# Nanobody variants against a Rhizobiaceae DUF982 protein

The target is a DUF982 domain-containing protein from Rhizobiaceae, possibly a single domain of it.

Target sequence: MASVITILFSSRWRRSVNVGTDDLLSLQIRGPADAIRHMRENFRCKSGPTYWHAFELCHAAVRGELQTEFARAPFVAACAEDDAVARGG

Starting nanobody, numbered sequentially along the chain: QVQLQESGGGLVQAGGSLRLSCVASGRTSGLKLMVWFRQAPGKERKFVAAIRDSTANYAESVKGRFTISRDNAKNTVHLQMNSLKPEDTAVYYCHSYDDDTKRLYWGKGTQVTVSS

Here is the predicted structure of the unmutated complex.
């Protein structure tokens, strides 16, 4: 049997992350795979250490290398930074 | 408010060992997740190892060869790197997330060069 990286596309955080500023338009991000898609498709700024930290850790979680819960807080930080950039200009 | 400083890098022959250290200073009480990344020349940063609450996680490429550990009394995280390969050559970065302030901190990196 090979020592294989388990790909966990459907893994979920114990608590989802709600993204967006409007209750009617908020999105629920349920885990690292959802987070990667959201960062690729919806982030306004895809650069800087906070973005890359979150992006790589979510990928590591999908690869089964990092416990799924360890990627949640980095993703929240990236969302907060992207919101601040979008609003501040 | 928090500074991270890596040390312990250097030149080593393949098969050798190095021990990296990352010392946190400043307001460190909320630093729960500590992560090592590495960046080879011309490549993107890649996850190496992480530790939170005594639970360690490793990239598949280093599992069994590298060990991450934490000394809370000294606010230091170590990466023991054994059986080093030329492919491990990179700048190694220490990153941390502060659960209390929601801030991310990173060091300036330490170079590891493994020659054959």
């Amino acid at each position: 049997m090979a020592s294989v990286i388990t790909i966990l596309f459907s893994s979920r955080w114990r608590r989802s992350v709600n993204v967006g500023t409007d209750d009617l338009l908020s999105l629920q991000i349920r885990g690292p795979a959802d987070a990667i898609r959201h960062m690729r498709e919806n982030f306004r700024c895809k650069s800087g250490p906070t973005y890359w930290h979150a992006f790589e850790l979510c990928h590591a979680a999908v690869r089964g290398e990092l416990q799924t819960e360890f990627a949640r807080a980095p993703f929240v930080a990236a969302c907060a930074e992207d919101d601040a950039v979008a609003r501040g200009g | 408010q928090v500074q991270l400083q890596e040390s312990g890098g250097g030149l080593v022959q393949a098969g050798g060992s190095l021990r990296l250290s990352c010392v946190a200073s400043g307001r460190t009480s909320g630093l729960k997740l500590m992560v090592w990344f590495r960046q080879a020349p011309g490549k993107e940063r890649k996850f190496v190892a992480a530790i939170r609450d005594s639970t360690a996680n490793y990239a598949e490429s280093v599992k069994g060869r590298f060990t991450i550990s934490r000394d809370n009394a000294k606010n230091t995280v170590h990466l023991q790197m054994n059986s080093l390969k030329p492919e491990d050559t990179a700048v190694y970065y220490c990153h941390s997330y502060d659960d209390d302030t929601k801030r991310l901190y990173w060091g300036k990196g330490t170079q590891v060069t493994v020659s054959s």

Nothing here is measured in a lab: the structures and the effect of every edit are computed predictions.

## CDR2 and the target's F70

The first variant combines R52K and Y58M in the nanobody's CDR2, and is expected to hurt relative to the starting design. The binder's R52 lies against F70, a helical residue of the target, while its Y58 only grazes the target's loop residue E65. Lysine and methionine keep those contacts, but the binder's T55 loses touch with F70. Lysine has arginine's charge without its flat guanidinium group, which may suit an aromatic ring better, although the blame cannot be divided between the two edits. The starting sequence remains the working design.

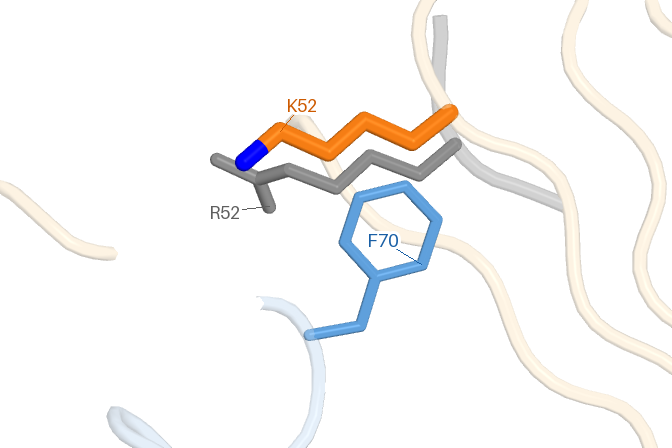
R52K beside the target's F70, with the old side chain in gray, the new one in orange and target residues in blue. The close-ups each come from a single predicted structure, whose polar contacts are dashed; only those that persist from model to model count as bonds in the text.

With R52L alone, the modelled interface deteriorates. Leucine still rests against the target's F70, and the binder's A50 now meets the ring too. A hydrophobic side chain beside a phenylalanine sounds reasonable, so the contacts do not explain this loss. Perhaps the short, branched leucine lacks something that arginine's polar end provides.

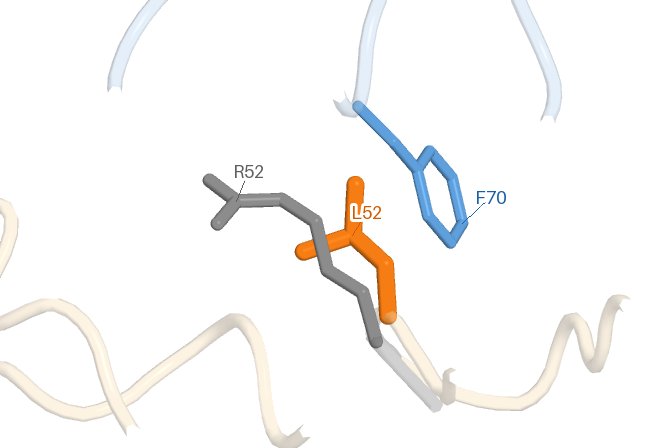
R52L shown with the target's F70.

Pairing R52L with Y58K brings a large predicted loss. The nanobody can no longer be placed reliably on the target, so there are no new contacts to read. Since R52L alone costs less, the extra damage points to Y58K, at least in this combination. The binder's Y58 hardly reaches the target's E65, so its ring may matter more for supporting CDR2 than for contact.

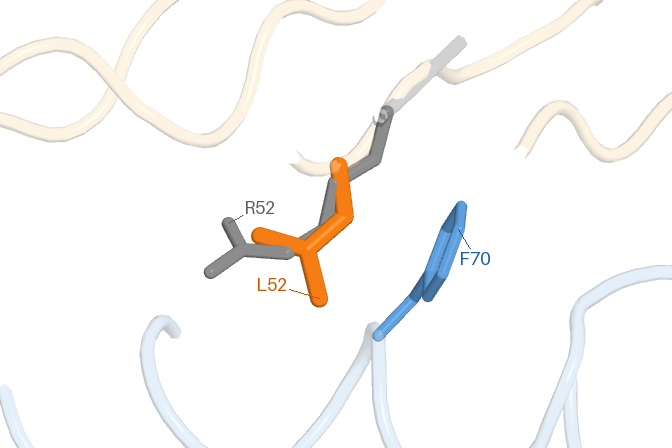
The R52L edit of this pair, near the target's F70.

R52E is expected to hurt badly. The arginine that lay against the target's F70 becomes a shorter, negatively charged residue, and the modelled binding position becomes uncertain. A carboxylate is a poor partner for the electron-rich face of an aromatic ring, which is one plausible reason. The working design keeps R52.

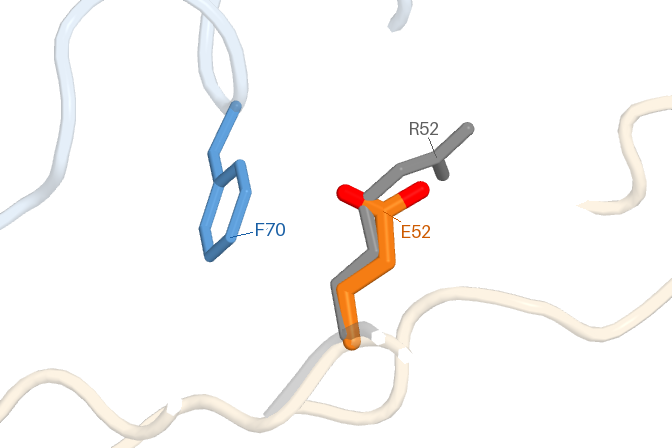
R52E and the target's F70, with the variant laid onto the earlier design's pose.

## CDR1 and the stretch facing the target's loop

L33M in CDR1, together with A59F in CDR2, makes the modelled interface much worse. In the working design, the binder's L33 sits against the target's F70 and P74, and its A59 just brushes the target's E65. The variant has no dependable placement. Methionine could be too flexible to fill leucine's role, or phenylalanine too bulky for alanine's space, and this pair does not distinguish the two.

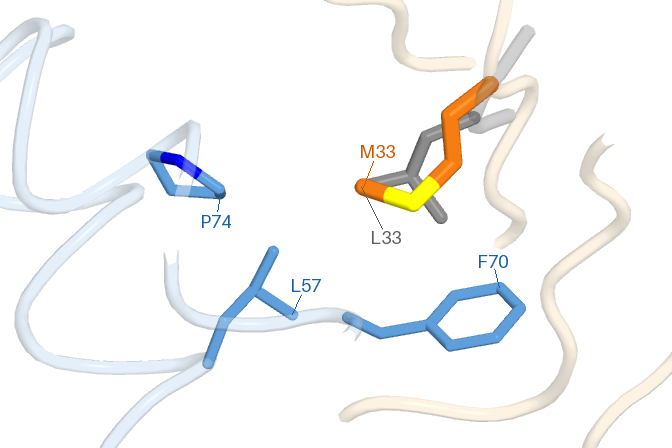
L33M with the target's L57, F70 and P74.

A large predicted loss also follows from Y58N with A59V. Both of these CDR2 residues start with only marginal contact to the target's E65, yet after the edits the complex cannot be modelled with confidence. Such light contacts hardly account for the result. Removing an aromatic ring and adding a β-branched neighbour might disturb the backbone between the binder's N57 and E60, both of which hydrogen-bond to the target's loop.

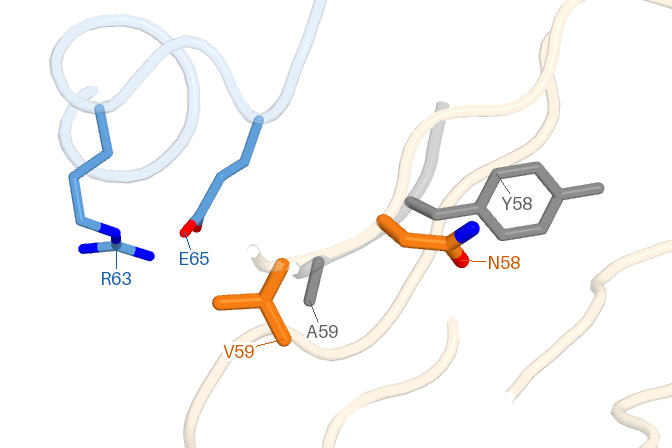
A59V and Y58N near the target's R63 and E65.

The next variant carries N57D in CDR2 and Y97R in CDR3, and the modelled interface deteriorates sharply. The binder's N57 normally nestles among the target's L66, Q67 and F70 and hydrogen-bonds to the backbone of Q67, while its Y97 covers the target's A73 and A77. Aspartate lacks the amide's ability to donate a hydrogen bond, and arginine brings a charge to a nonpolar patch. Either could explain why no convincing arrangement emerges. None of these paired edits is kept.

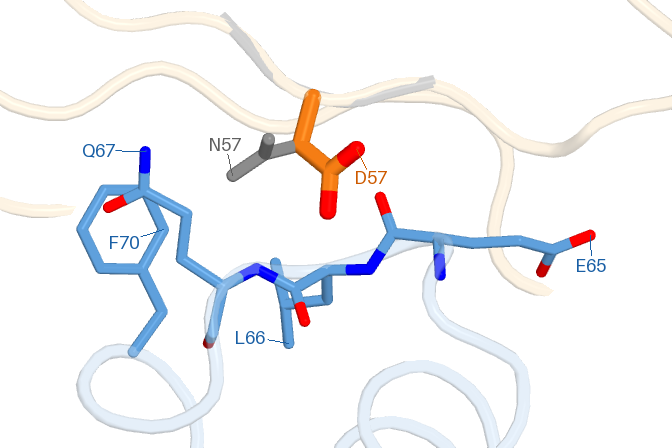
N57D among the target's E65, L66, Q67 and F70, with the variant laid onto the earlier design's pose.

## Along the target's F70 helix

T55I in CDR2 and K102D in CDR3 together give a predicted gain. Isoleucine keeps threonine's contact with the target's F70 while replacing a hydroxyl with more hydrocarbon, a sensible match for the ring. Farther along the helix, the binder's K102 only skimmed the target's A77, whereas D102 settles against the target's V76. The binder's Y97 also picks up the target's P74. This variant alone cannot tell us which edit is responsible, and both go into the working design.

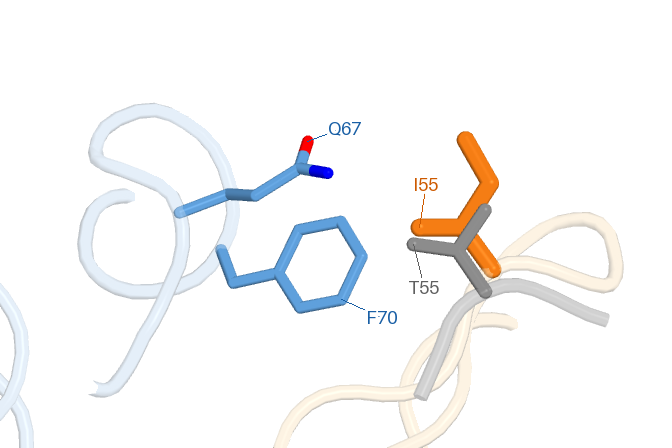
T55I beside the target's Q67 and F70.

On that new background, R52M is expected to hurt severely. Arginine's contact with the target's F70 gives way to an unresolved binding position. Methionine is long and unbranched, so reach alone seems insufficient here. As with leucine, the missing polar end may matter, though the contacts do not explain why the loss is so large.

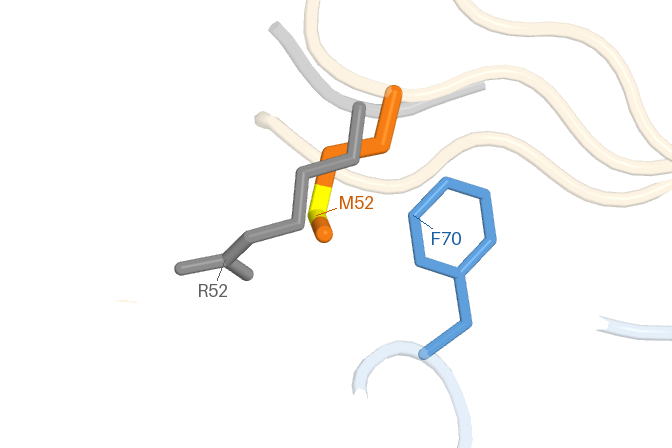
R52M next to the target's F70.

I55K produces a large predicted loss. The binder's I55 offers a compact nonpolar surface to the target's F70, and with lysine in its place the nanobody finds no well-defined position. Threonine and isoleucine are both uncharged and β-branched, which suggests that a long, flexible, charged side chain is a poor fit for this side of the ring.

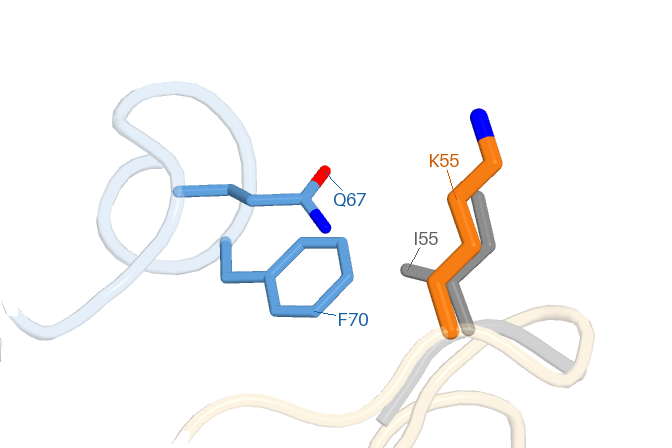
I55K with the target's Q67 and F70.

The modelled interface deteriorates greatly with N57V. Valine is near asparagine in size, but its side chain cannot hydrogen-bond to the backbone of the target's Q67, and its branching may fit badly between the target's L66 and F70. The variant cannot be placed with any certainty, so both ideas are inferences. As a single edit, it does show that the prediction depends strongly on the binder's position 57. The working design keeps R52, I55 and N57.

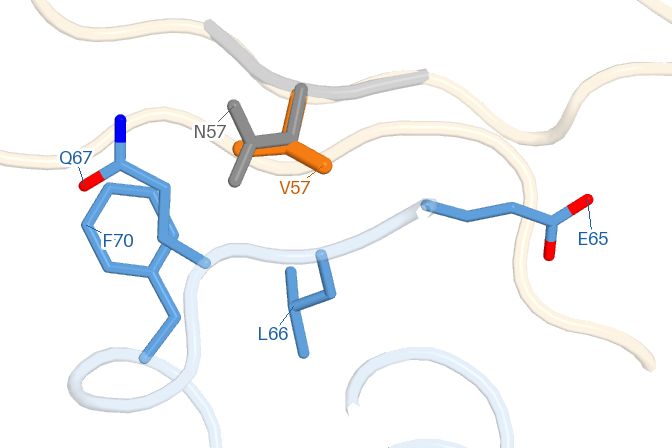
N57V with the target's E65, L66, Q67 and F70, the variant being laid onto the earlier design's pose.

## CDR3 and CDR2 across the target's helices

L104A, in CDR3, is expected to help. In the working design the binder's L104 leans on the target's T50, whereas alanine makes only glancing contact with T50 and with the target's A77. Less direct contact thus accompanies a better prediction. One reading is that leucine crowds this spot and that a methyl group lets the surrounding residues seat more comfortably. A104 is carried forward.

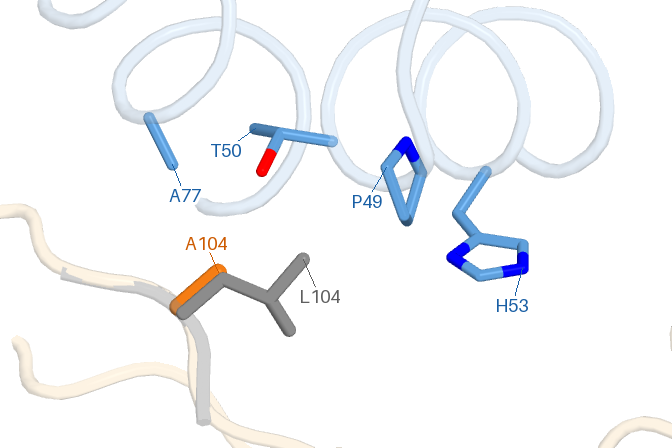
L104A among the target's P49, T50, H53 and A77.

Back in CDR2, R52Q leaves the modelled interface about the same. Glutamine lies against the target's F70 as arginine does, so a positive charge is evidently dispensable in this background. Both side chains end in a flat, nitrogen-bearing group that can donate hydrogen bonds, a feature absent from lysine, leucine, methionine and glutamate. That may be what the position favors, although no hydrogen bond to the target is seen from either. With no gain, R52 stays.

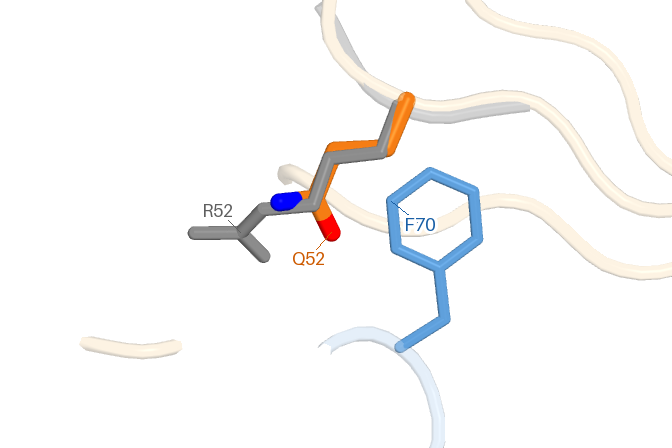
R52Q against the target's F70.

D102K, which restores the original CDR3 lysine, makes no appreciable predicted difference. Lysine now touches the target's V76 just as aspartate does, so that contact needs neither charge in particular. This also suggests that the earlier gain from T55I with K102D came mainly from the isoleucine, with the caveat that L104A has been added since. The working design retains D102.

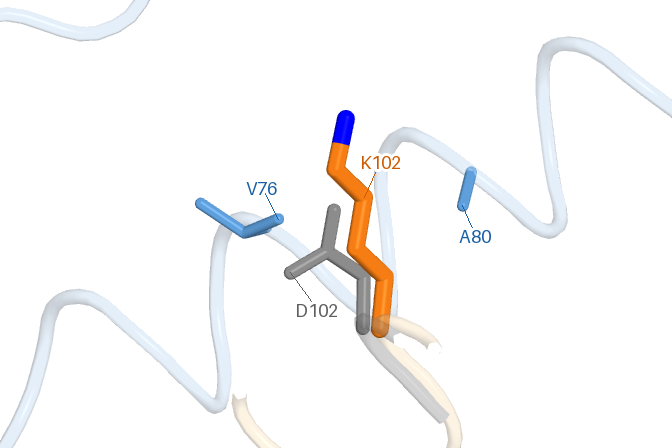
D102K near the target's V76 and A80.

Making A50P and I51T together, at the start of CDR2, leads to a large predicted loss. The binder's A50 is in faint contact with the target's L66 and F70, and its I51 with F70. After the edits the complex has no trustworthy arrangement. The cause may lie within the nanobody: proline removes a backbone hydrogen-bond donor from a β-strand, and threonine makes a typically inward-facing position more polar. The two effects cannot be separated, and neither edit is kept.

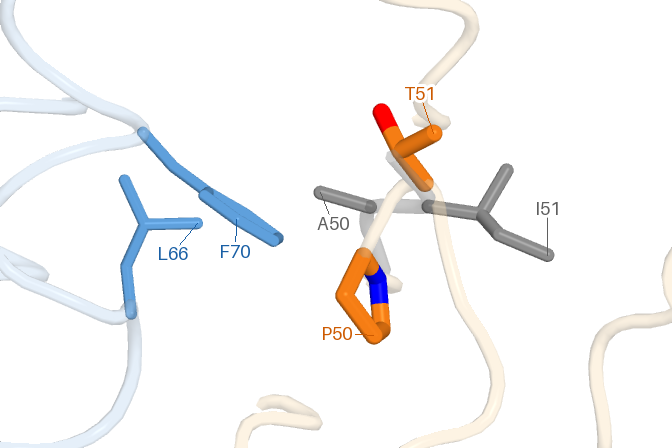
A50P and I51T with the target's L66 and F70, the variant being laid onto the earlier design's pose.

The modelled interface improves with Y97V in CDR3. By this stage the binder's Y97 touches the target's L57, A73, P74 and A77. Valine gives up L57 but holds the rest, and the binder's A104 now sits more firmly against the target's T50. Alanines and a proline make a shallow nonpolar surface, which a compact hydrophobic residue may match better than a long phenol does. The closer contact at A104 fits the idea that a smaller side chain lets CDR3 settle in. V97 joins the working design.

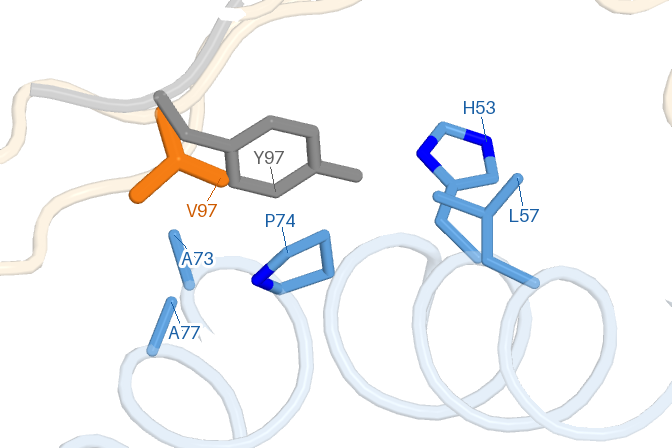
Y97V with the target's H53, L57, A73, P74 and A77.

## CDR2 between the target's Q67 and F70

I55Y combined with N57T is expected to hurt a great deal. Both binder positions originally contact the target's F70, and N57 also meets the target's L66 and hydrogen-bonds to the backbone of Q67. The variant's placement is too uncertain to interpret. Tyrosine may be oversized at 55, and threonine, though polar, is shorter than asparagine and branched like the valine tried earlier. The result is consistent with a need for the amide at 57, but it does not isolate either edit.

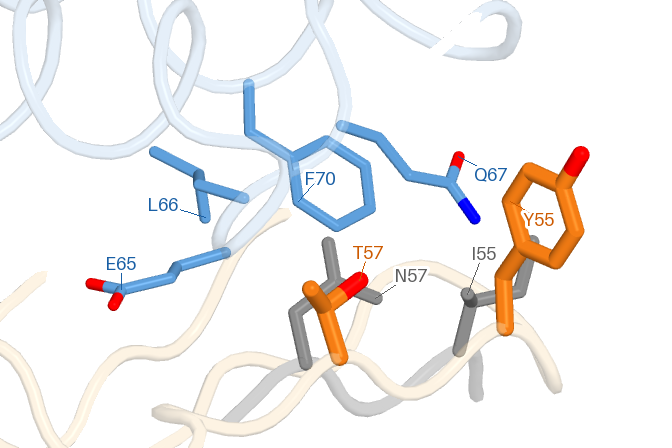
N57T and I55Y among the target's E65, L66, Q67 and F70.

R52Y gives a predicted loss. Tyrosine maintains the contact with the target's F70, but pairing ring with ring brings no advantage over arginine. The contacts leave the reason open, and the stiffer, bulkier side chain may simply fit less well. R52 is retained.

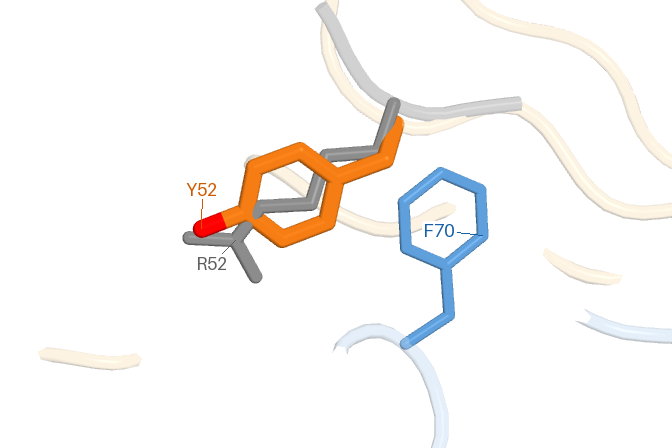
R52Y alongside the target's F70.

## The resulting complex

The best design overall carries T55I, Y97V, K102D and L104A. Its modelled interface is confident and much better than that of the starting nanobody.

Final sequence: QVQLQESGGGLVQAGGSLRLSCVASGRTSGLKLMVWFRQAPGKERKFVAAIRDSIANYAESVKGRFTISRDNAKNTVHLQMNSLKPEDTAVYYCHSVDDDTDRAYWGKGTQVTVSS

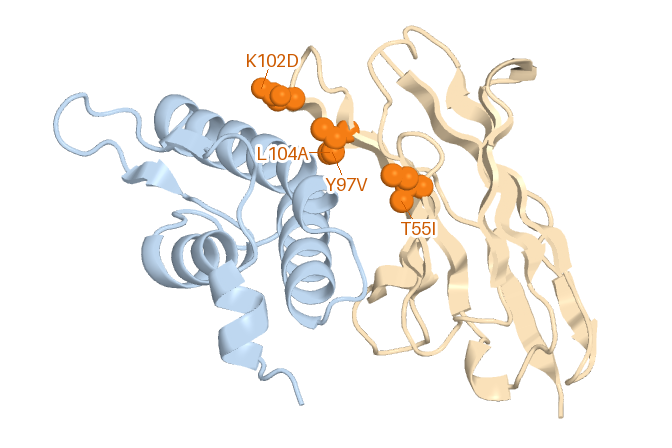
The whole final complex, with the target in pale blue, the binder in pale orange and the side chains that differ from the start as orange spheres.

## What this target wants from a binder

The predictions favor a largely nonpolar interface held by a few hydrogen bonds, with the target's F70 surrounded by the binder's L33, R52, I55 and N57. At binder position 55 they favor a compact hydrophobic residue such as isoleucine, and lysine is best avoided. At 57 they favor asparagine, which bonds to the backbone of the target's Q67; every variant replacing it fares much worse, though only valine is tested alone. At 52 they favor arginine or glutamine over hydrophobic, aromatic or acidic replacements.

In CDR3, the predictions favor small side chains: valine at 97 against the target's A73, P74 and A77, and alanine at 104 against the target's T50. Binder position 102, beside the target's V76, accepts either aspartate or lysine.

Much of the remaining interface comes from residues that are never edited, so their importance is inferred from contacts alone. The binder's V35, F37 and F47 cover the target's L57, its H95 meets the target's H53, and its W106 lies against the target's P49, T50 and H53. Hydrogen bonds link the binder's R45 to the target's H53, while backbone hydrogen bonds join the binder's F47 to the target's E56 and the binder's E60 to the target's E65.

The predictions also favor leaving the binder's L33, A50, I51, Y58 and A59 as they are. These are changed only in pairs, but every such variant brings a predicted loss, even where the original residues scarcely reach the target.